# Nanobody edits against a bacterial four-helix bundle protein

A tyrosine on one helix is the landmark of this site on a bacterial four-helix bundle protein, shown here as a sequence that may be a single domain. All structures and binding effects below are inferred by computation, not observed.

Target sequence: MDLVEMVYRLTEELPASERWGLTSQMRKAAVSVPSNIAEGYGRKATGEYRHHLSIGRASLLELETQVILSQRLGYFRQGEVDAVLNQVQDISKMLSSLVSKLR

Starting nanobody: QVQLQESGGGLVQPGGSLRLSCAASGDISSILGVGWYRQSPGKQRELVATIFDGGFTLHVYSVKGRFTISRENAKNAWYLQMNSLKPEDTGVYYCHAKRYSGEESWGQGTQVTVSS

Predicted complex (target, then binder):
């Protein structure tokens, strides 16, 4: 299951009062990750790869913060939070490696 | 430069499987990503899946869960495992590599035909 699917399922556990808050923000951040990776890969200019990958990594950090906050507020079951955070960390490490190899 | 050679295409029935291979030669140490594209008759070439340096993969929605891109470092080879094939998957499949420099390389393509 990819990160976007995990986040959409996880945010279904958020209360309706968060529909326009955490639910919307977490889903937007999750979608931004693969969108920027794909966009950067499709660009011909090498400088644009680095830019898009950096945006994707920033979105992962935003998502991480939002997941941790939501857990501290008591919204999530422990097991699904751990899986999402592990995926976020793995993708973040990969993106950092790619960015460091780009000029 | 990177030179790419595809293999593994063929004729298969709906629901069947094929494994495409892409062998690379030349300066492969600077590859940012390897992808598979396909071109159906009368259509433009479209991305199917990409694997990045470091192992991250992306698959387009129409093949997610059915196709898997992978790499074998020891052989400088990349694979596209295609399961649950449908007639709409018919086309010429191209291996593509992009280097960190931005240089792109294409294979010559391998035909995949899914029909009864």
């Amino acid at each position: 299951m990819d990160l976007v699917e995990m986040v959409y399922r996880l945010t279904e556990e958020l209360p309706a009062s968060e529909r326009w808050g955490l639910t919307s923000q977490m889903r937007k951040a999750a979608v931004s990750v693969p969108s920027n990776i794909a966009e950067g890969y499709g660009r011909k200019a090498t400088g644009e790869y680095r830019h898009h990958l950096s945006i994707g990594r920033a979105s992962l950090l935003e998502l991480e913060t939002q997941v941790i906050l939501s857990q501290r507020l008591g919204y999530f079951r422990q097991g699904e939070v751990d899986a999402v955070l592990n995926q976020v960390q793995d993708i973040s490490k990969m993106l950092s490696s790619l960015v460091s190899k780009l000029r | 430069q990177v030179q790419l050679q595809e293999s593994g295409g063929g004729l298969v029935q709906p629901g069947g499987s094929l494994r495409l291979s892409c062998a690379a030669s030349g300066d492969i140490s600077s590859i940012l990503g390897v992808g598979w594209y396909r071109q159906s008759p009368g259509k433009q070439r479209e991305l199917v899946a990409t694997i990045f340096d470091g192992g991250f993969t992306l698959h387009v929605y129409s093949v997610k869960g059915r196709f898997t891109i992978s790499r074998e470092n020891a052989k400088n080879a990349w694979y596209l495992q295609m399961n649950s094939l449908k007639p709409e998957d018919t086309g010429v499949y191209y291996c593509h590599a992009k280097r960190y420099s931005g240089e792109e390389s294409w294979g010559q393509g391998t035909q995949v035909t899914v029909s009864s």

Numbering is sequential along each chain, not by an antibody scheme. That tyrosine, target Tyr41, meets binder Thr50, Phe52, His96 and Lys98. Hydrophobic target residues lie nearby, with charged Asp2 and Lys101 toward the edges. Every edit is to the binder, and each candidate is compared with the parent sequence, the best design so far.

## Gly33→Val/Leu58→Ile/His96→Arg

Gly33 in CDR1 grazes target Tyr41, Leu58 in CDR2 covers target Pro34, Ile37 and Ala38, and His96 in CDR3 hydrogen-bonds to Tyr41 and rests against it. Predicted affinity following these edits turns out far lower. No reliable binding geometry emerges. Larger side chains may crowd Tyr41, but the edits cannot be judged separately.

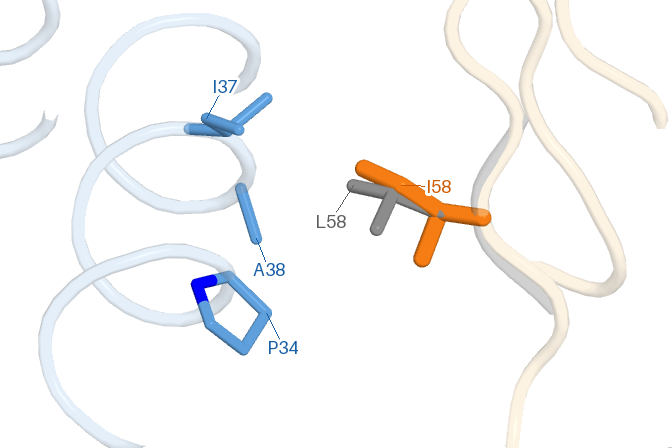
Leu58→Ile, laid onto the parent's pose near target Pro34, Ile37 and Ala38, with the old side chain gray, the new one orange and target residues blue. Each close-up shows one of several predicted models, with close polar atoms joined by dashes; the discussion ignores those that don't recur across predictions.

## Gly35→Asn

Gly35 in CDR1 lightly touches target Tyr41. The computed effect on binding is a probable impairment. The complex cannot be placed with confidence, perhaps because a side chain here takes space the tyrosine needs.

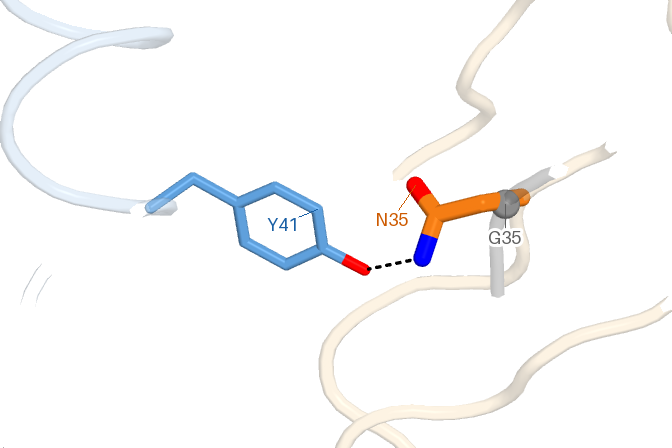
Gly35→Asn beside target Tyr41.

## Tyr100→Lys

Tyr100 in CDR3 lies against target Leu98, Lys101 and Leu102. In the lysine variant, modelled recognition of the target is poorer. Its position is uncertain; losing the ring and bringing a positive charge near Lys101 could both contribute.

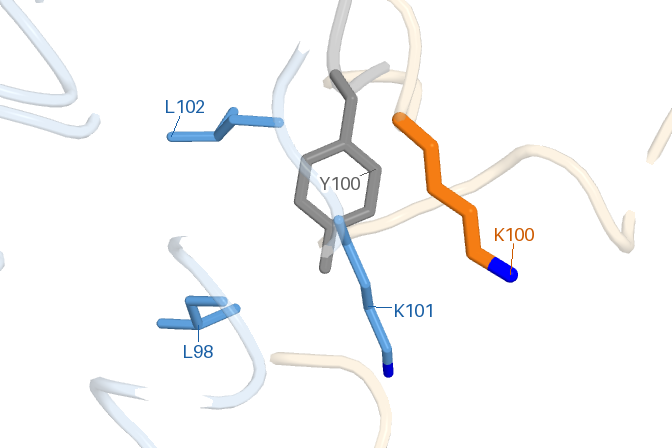
Tyr100→Lys near target Leu98, Lys101 and Leu102.

## Ser101→Asp

Ser101 in CDR3 brushes target Thr46. Predicted affinity following the edit turns out essentially unchanged. Aspartate makes the same glancing contact, suggesting that this side chain contributes little. The starting design remains the parent sequence.

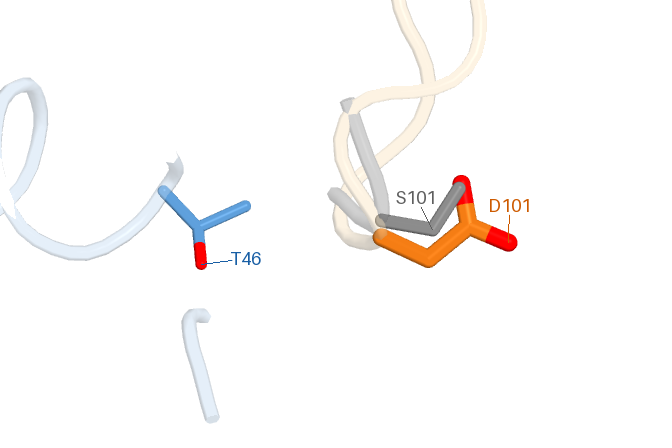
Ser101→Asp beside target Thr46.

## Phe56→Tyr

Phe56 in CDR2 sits against target Ile37, Ile91 and Met94. The computed effect is a probable improvement, and the edit enters the parent sequence. Tyrosine keeps the same hydrophobic partners. Its hydroxyl may suit the edge of the patch, but no new contact explains the gain.

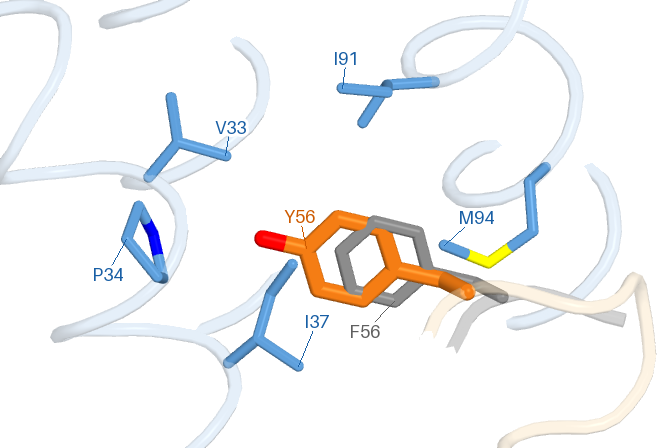
Phe56→Tyr among target Val33, Pro34, Ile37, Ile91 and Met94.

## Glu104→Gln

Glu104 in CDR3 just reaches target Lys44. In the glutamine variant, modelled recognition is better, and the edit is carried forward. Gln104 hydrogen-bonds to the backbone of target Gly42. A likely reason is that an amide can donate a hydrogen to a backbone carbonyl, which a carboxylate cannot.

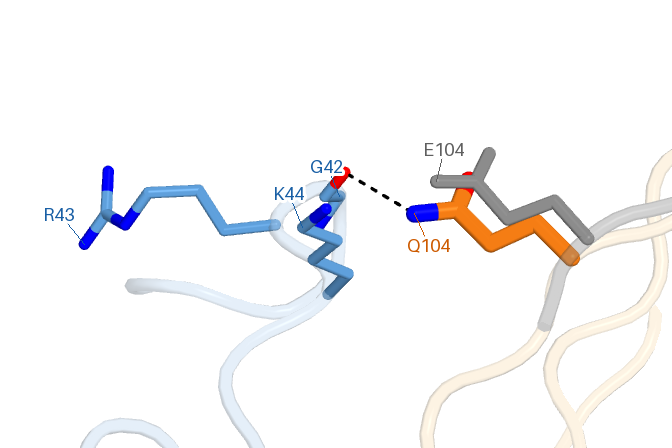
Glu104→Gln near target Gly42, Arg43 and Lys44.

## Tyr56→Phe

This reversal removes the hydroxyl from the ring contacting target Ile37, Ile91 and Met94. Predicted affinity turns out lower, so tyrosine stays. The ring keeps its partners, while binder Lys64 loses a salt bridge to target Glu5. The hydroxyl may subtly influence how the nanobody sits.

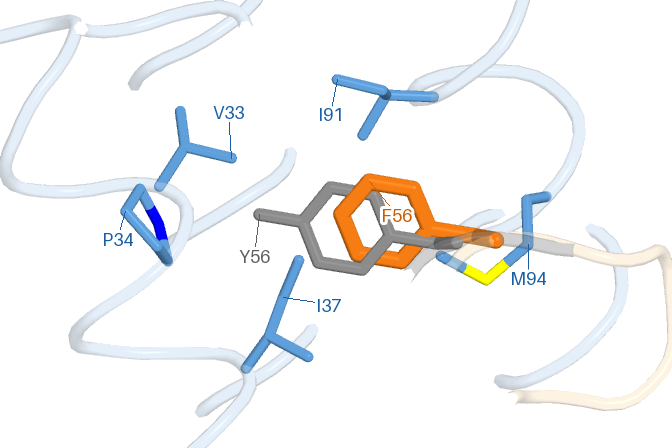
Tyr56→Phe among target Val33, Pro34, Ile37, Ile91 and Met94.

## Gly54→Ile/Leu58→Ile/Ser101→Asp

Gly54 in CDR2 skims target Met94, Leu58 covers target Pro34, Ile37 and Ala38, and Ser101 brushes target Thr46. The computed effect is a probable large impairment. Ile54 reaches Met94 and target Leu98, but Ile58 loses Pro34 and Asp101 has no stable partner. The binder's Lys64 bridge to Glu5 and Gln104 bond to Gly42 also disappear. Added bulk or branching in CDR2 may displace the binder, although neither isoleucine is tested alone.

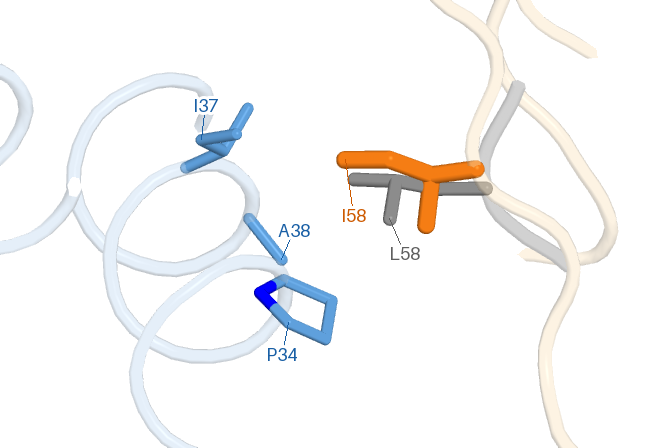
Leu58→Ile near target Pro34, Ile37 and Ala38.

## Tyr100→Asp

In the current parent, Tyr100 contacts target Leu98, Lys101 and Leu102 and shares a backbone hydrogen bond with target Arg103. In the aspartate variant, modelled recognition is poorer. Asp100 keeps that bond and adds a salt bridge to Arg103, but leaves the leucines, while binder Leu32 shifts from target Tyr41 and Tyr49 to Lys101. In this setting, the charge pair apparently does not repay the lost packing.

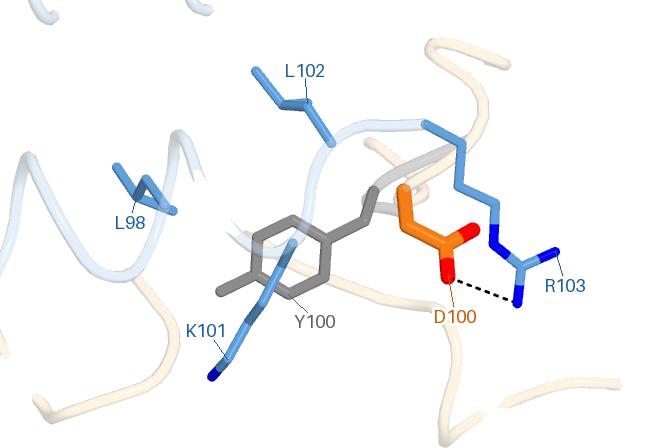
Tyr100→Asp near target Leu98, Lys101, Leu102 and Arg103.

## Gly33→Ala/Gly54→Ile/Ser101→Asp

Gly33 makes a backbone hydrogen bond to target Tyr41, while Gly54 and Ser101 graze target Met94 and Thr46, respectively. Predicted affinity following these edits turns out far lower. No dependable complex is obtained. Ile54 recurs from an earlier unfavorable combination and may strain CDR2, though its role is not isolated.

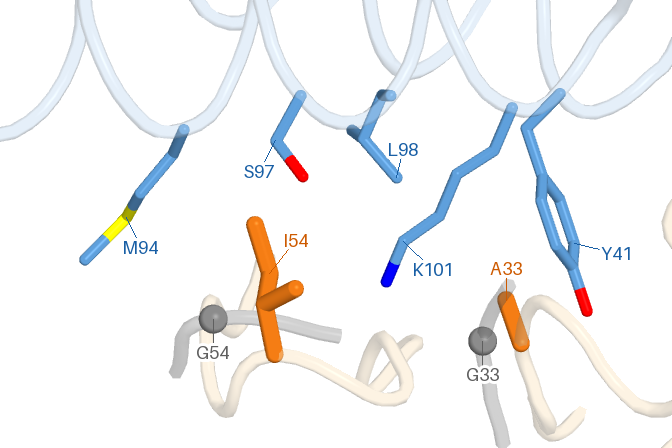
Gly54→Ile/Gly33→Ala near target Tyr41, Met94, Ser97, Leu98 and Lys101.

## Leu32→Asp

Leu32 in CDR1 nestles against target Tyr41, Tyr49 and Leu102. The computed effect is a probable impairment. Asp32 touches only target Leu98. Binder Gly35, Tyr37 and Leu47 gain contacts with Tyr41, but the Lys64 bridge to Glu5, the Tyr100 contact with Leu102 and the Gln104 bond to Gly42 are lost. A carboxylate without a charged partner is probably a poor substitute for leucine.

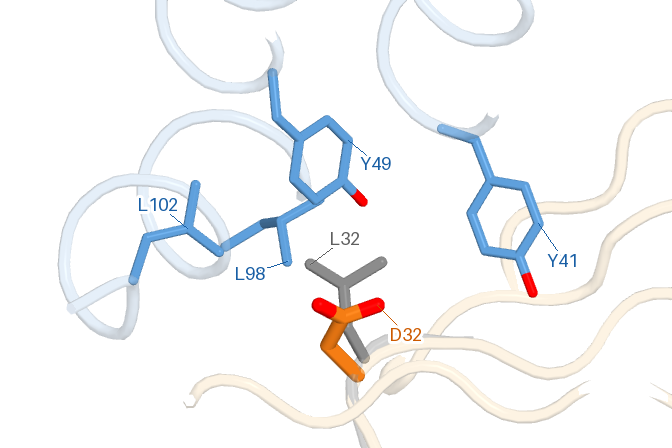
Leu32→Asp near target Tyr41, Tyr49, Leu98 and Leu102.

## Tyr56→Phe/Leu58→Asn/Tyr100→Phe

Tyr56 and Leu58 cover the hydrophobic surface around target Ile37, and Tyr100 lies along target Leu98, Lys101 and Leu102. In this variant, modelled recognition is far poorer. The docking is too uncertain to interpret. Phe56 is already unfavorable alone, and polar Asn58 may compound the loss; the contribution of Phe100 is unknown.

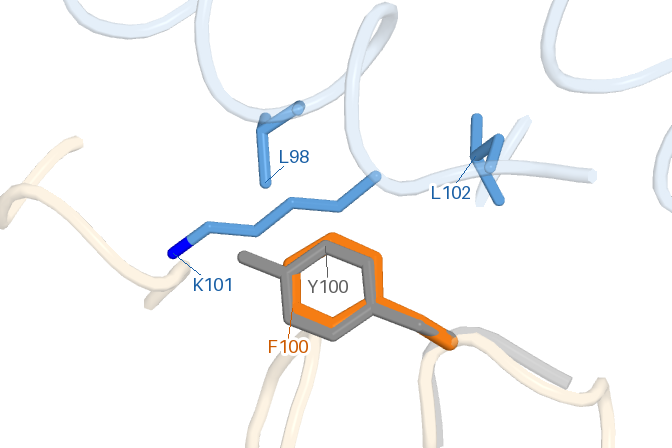
Tyr100→Phe near target Leu98, Lys101 and Leu102.

## Glu103→Arg

Glu103 in CDR3 has no lasting contact with the target. Predicted affinity following the edit turns out lower. Arginine finds no partner either, yet binder Lys98 loses target Tyr49 and Gln104 loses its bond to target Gly42. The charge reversal may act indirectly, by reshaping the loop.

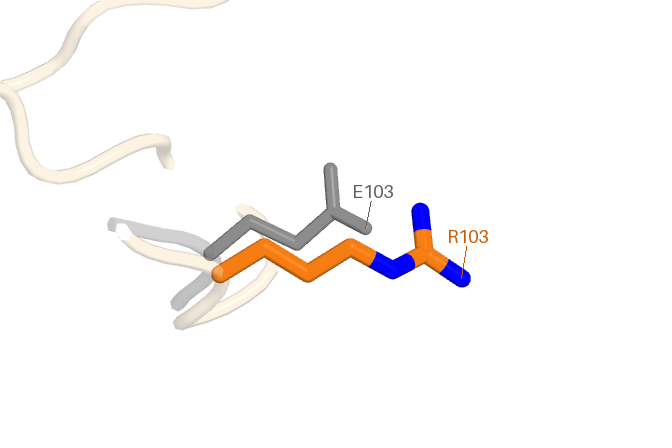
Glu103→Arg, with no target residue close enough to be drawn.

## Leu32→Asp/Gly33→Ala/Tyr100→Asp

Leu32 contacts target Tyr41, Tyr49 and Leu102, Gly33 bonds to Tyr41 through its backbone, and Tyr100 lies along target Leu98, Lys101 and Leu102. The computed effect is a probable improvement, and all three edits join the parent sequence.

Asp32 now touches Leu98 and forms a salt bridge with Lys101, while binder Asp53 loses its own bridge to that lysine. Asp100 also rests against Lys101. Ala33 meets Tyr41, binder Gly35 and Tyr37 gain contacts with it, and binder Leu47 reaches target Ala38. Binder Phe52 leaves Tyr41, and Lys98 loses its bond to that residue's backbone.

Each aspartate is unfavorable alone, so the edits appear to cooperate. The alanine methyl may restore packing at Tyr41 while the acids settle around Lys101, but no single edit can take the credit.

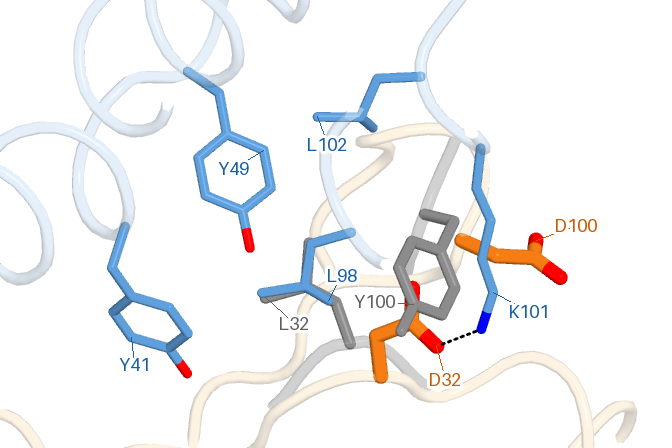
Tyr100→Asp/Leu32→Asp near target Tyr41, Tyr49, Leu98, Lys101 and Leu102.

## Ala33→Gly/Ser101→Asp/Gln104→Glu

Ala33 rests on target Tyr41, Ser101 now makes a backbone hydrogen bond to target Thr46, and Gln104 skirts target Gly42, Arg43 and Lys44. In this variant, modelled recognition is far poorer. Asp101 keeps the bond, but Gly33 only grazes Tyr41 and Glu104 only Lys44. Binder Phe52 and Lys98 regain their earlier Tyr41 contacts, evidently without compensating. The lost methyl and the added negative charge are both plausible causes.

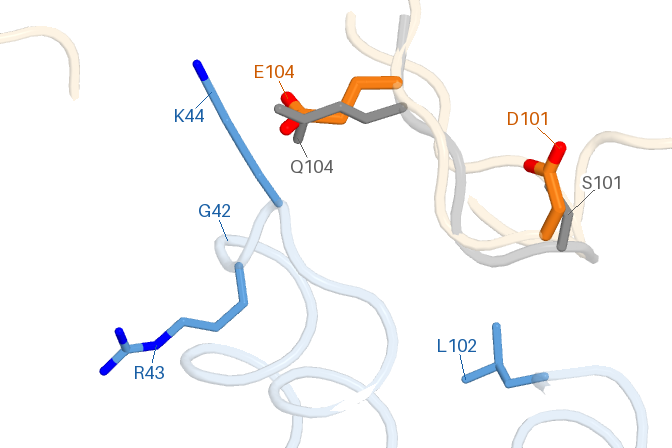
Ser101→Asp/Gln104→Glu near target Gly42, Arg43, Lys44 and Leu102.

## Ala33→Gly/Leu58→Asn/Gln104→Glu

The same reversals at Ala33, beside target Tyr41, and Gln104, beside the target loop, accompany an edit to Leu58, which covers target Pro34, Ile37 and Ala38. Predicted affinity turns out far lower. Gly33 and Glu104 again make only faint contact. Asn58 touches Pro34 and hydrogen-bonds to its backbone but abandons Ile37 and Ala38. The reversals shared with the previous candidate are likely contributors, so the cost of Asn58 itself is unresolved.

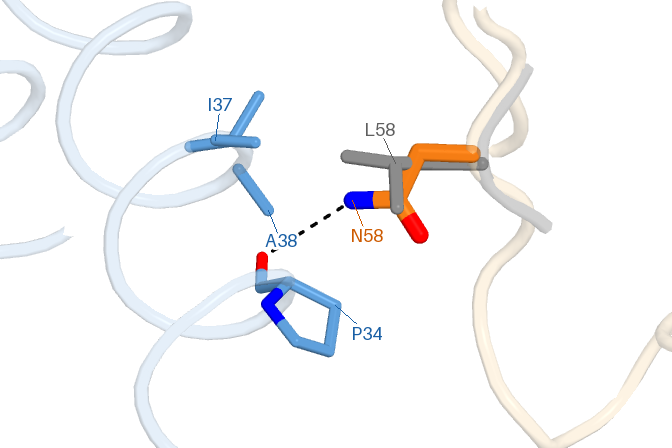
Leu58→Asn near target Pro34, Ile37 and Ala38.

## The final design

The best design carries Leu32→Asp/Gly33→Ala/Phe56→Tyr/Tyr100→Asp/Glu104→Gln. It is predicted to bind far better than the starting nanobody, with a confidently modelled interface.

Final sequence: QVQLQESGGGLVQPGGSLRLSCAASGDISSIDAVGWYRQSPGKQRELVATIFDGGYTLHVYSVKGRFTISRENAKNAWYLQMNSLKPEDTGVYYCHAKRDSGEQSWGQGTQVTVSS

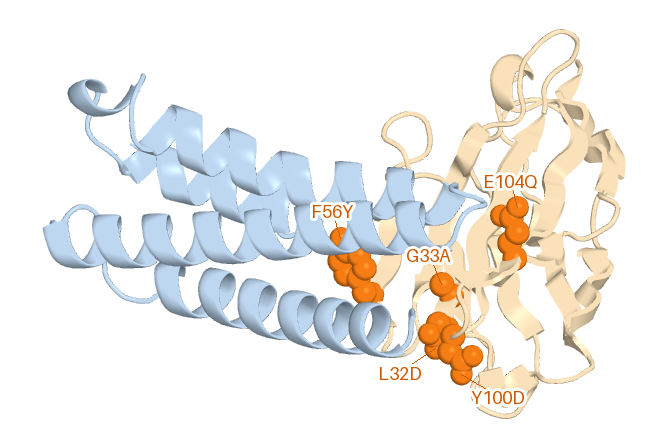
The final complex, with the target pale blue, the binder pale orange and side chains that differ from the start as orange spheres.

## What the predictions favor

The predictions favor enclosing target Tyr41. Small binder residues, Ala33 and Gly35, leave it room, while Tyr37, Leu47, Thr50, His96 and Lys98 complete the pocket, with histidine supplying hydrogen bonds. The hydrophobic surface from target Pro34, Ile37 and Ala38 across to Ile91, Met94 and Leu98 suits binder Phe52, Tyr56 and Leu58, with tyrosine preferred to phenylalanine at 56.

At the edges, binder Lys64 pairs with target Asp2 and Glu5, and neutral Gln104 is preferred to glutamate, although its bond to target Gly42 does not persist in the final model. Aspartates at binder positions 32 and 100 suit the surroundings of target Lys101, but are favored only together and alongside Ala33.

The predictions argue against either aspartate alone, asparagine at binder position 35, lysine at 100 and arginine at 103. Replacing binder Gly54 or Leu58 also warrants caution, though those edits appear only in unfavorable combinations.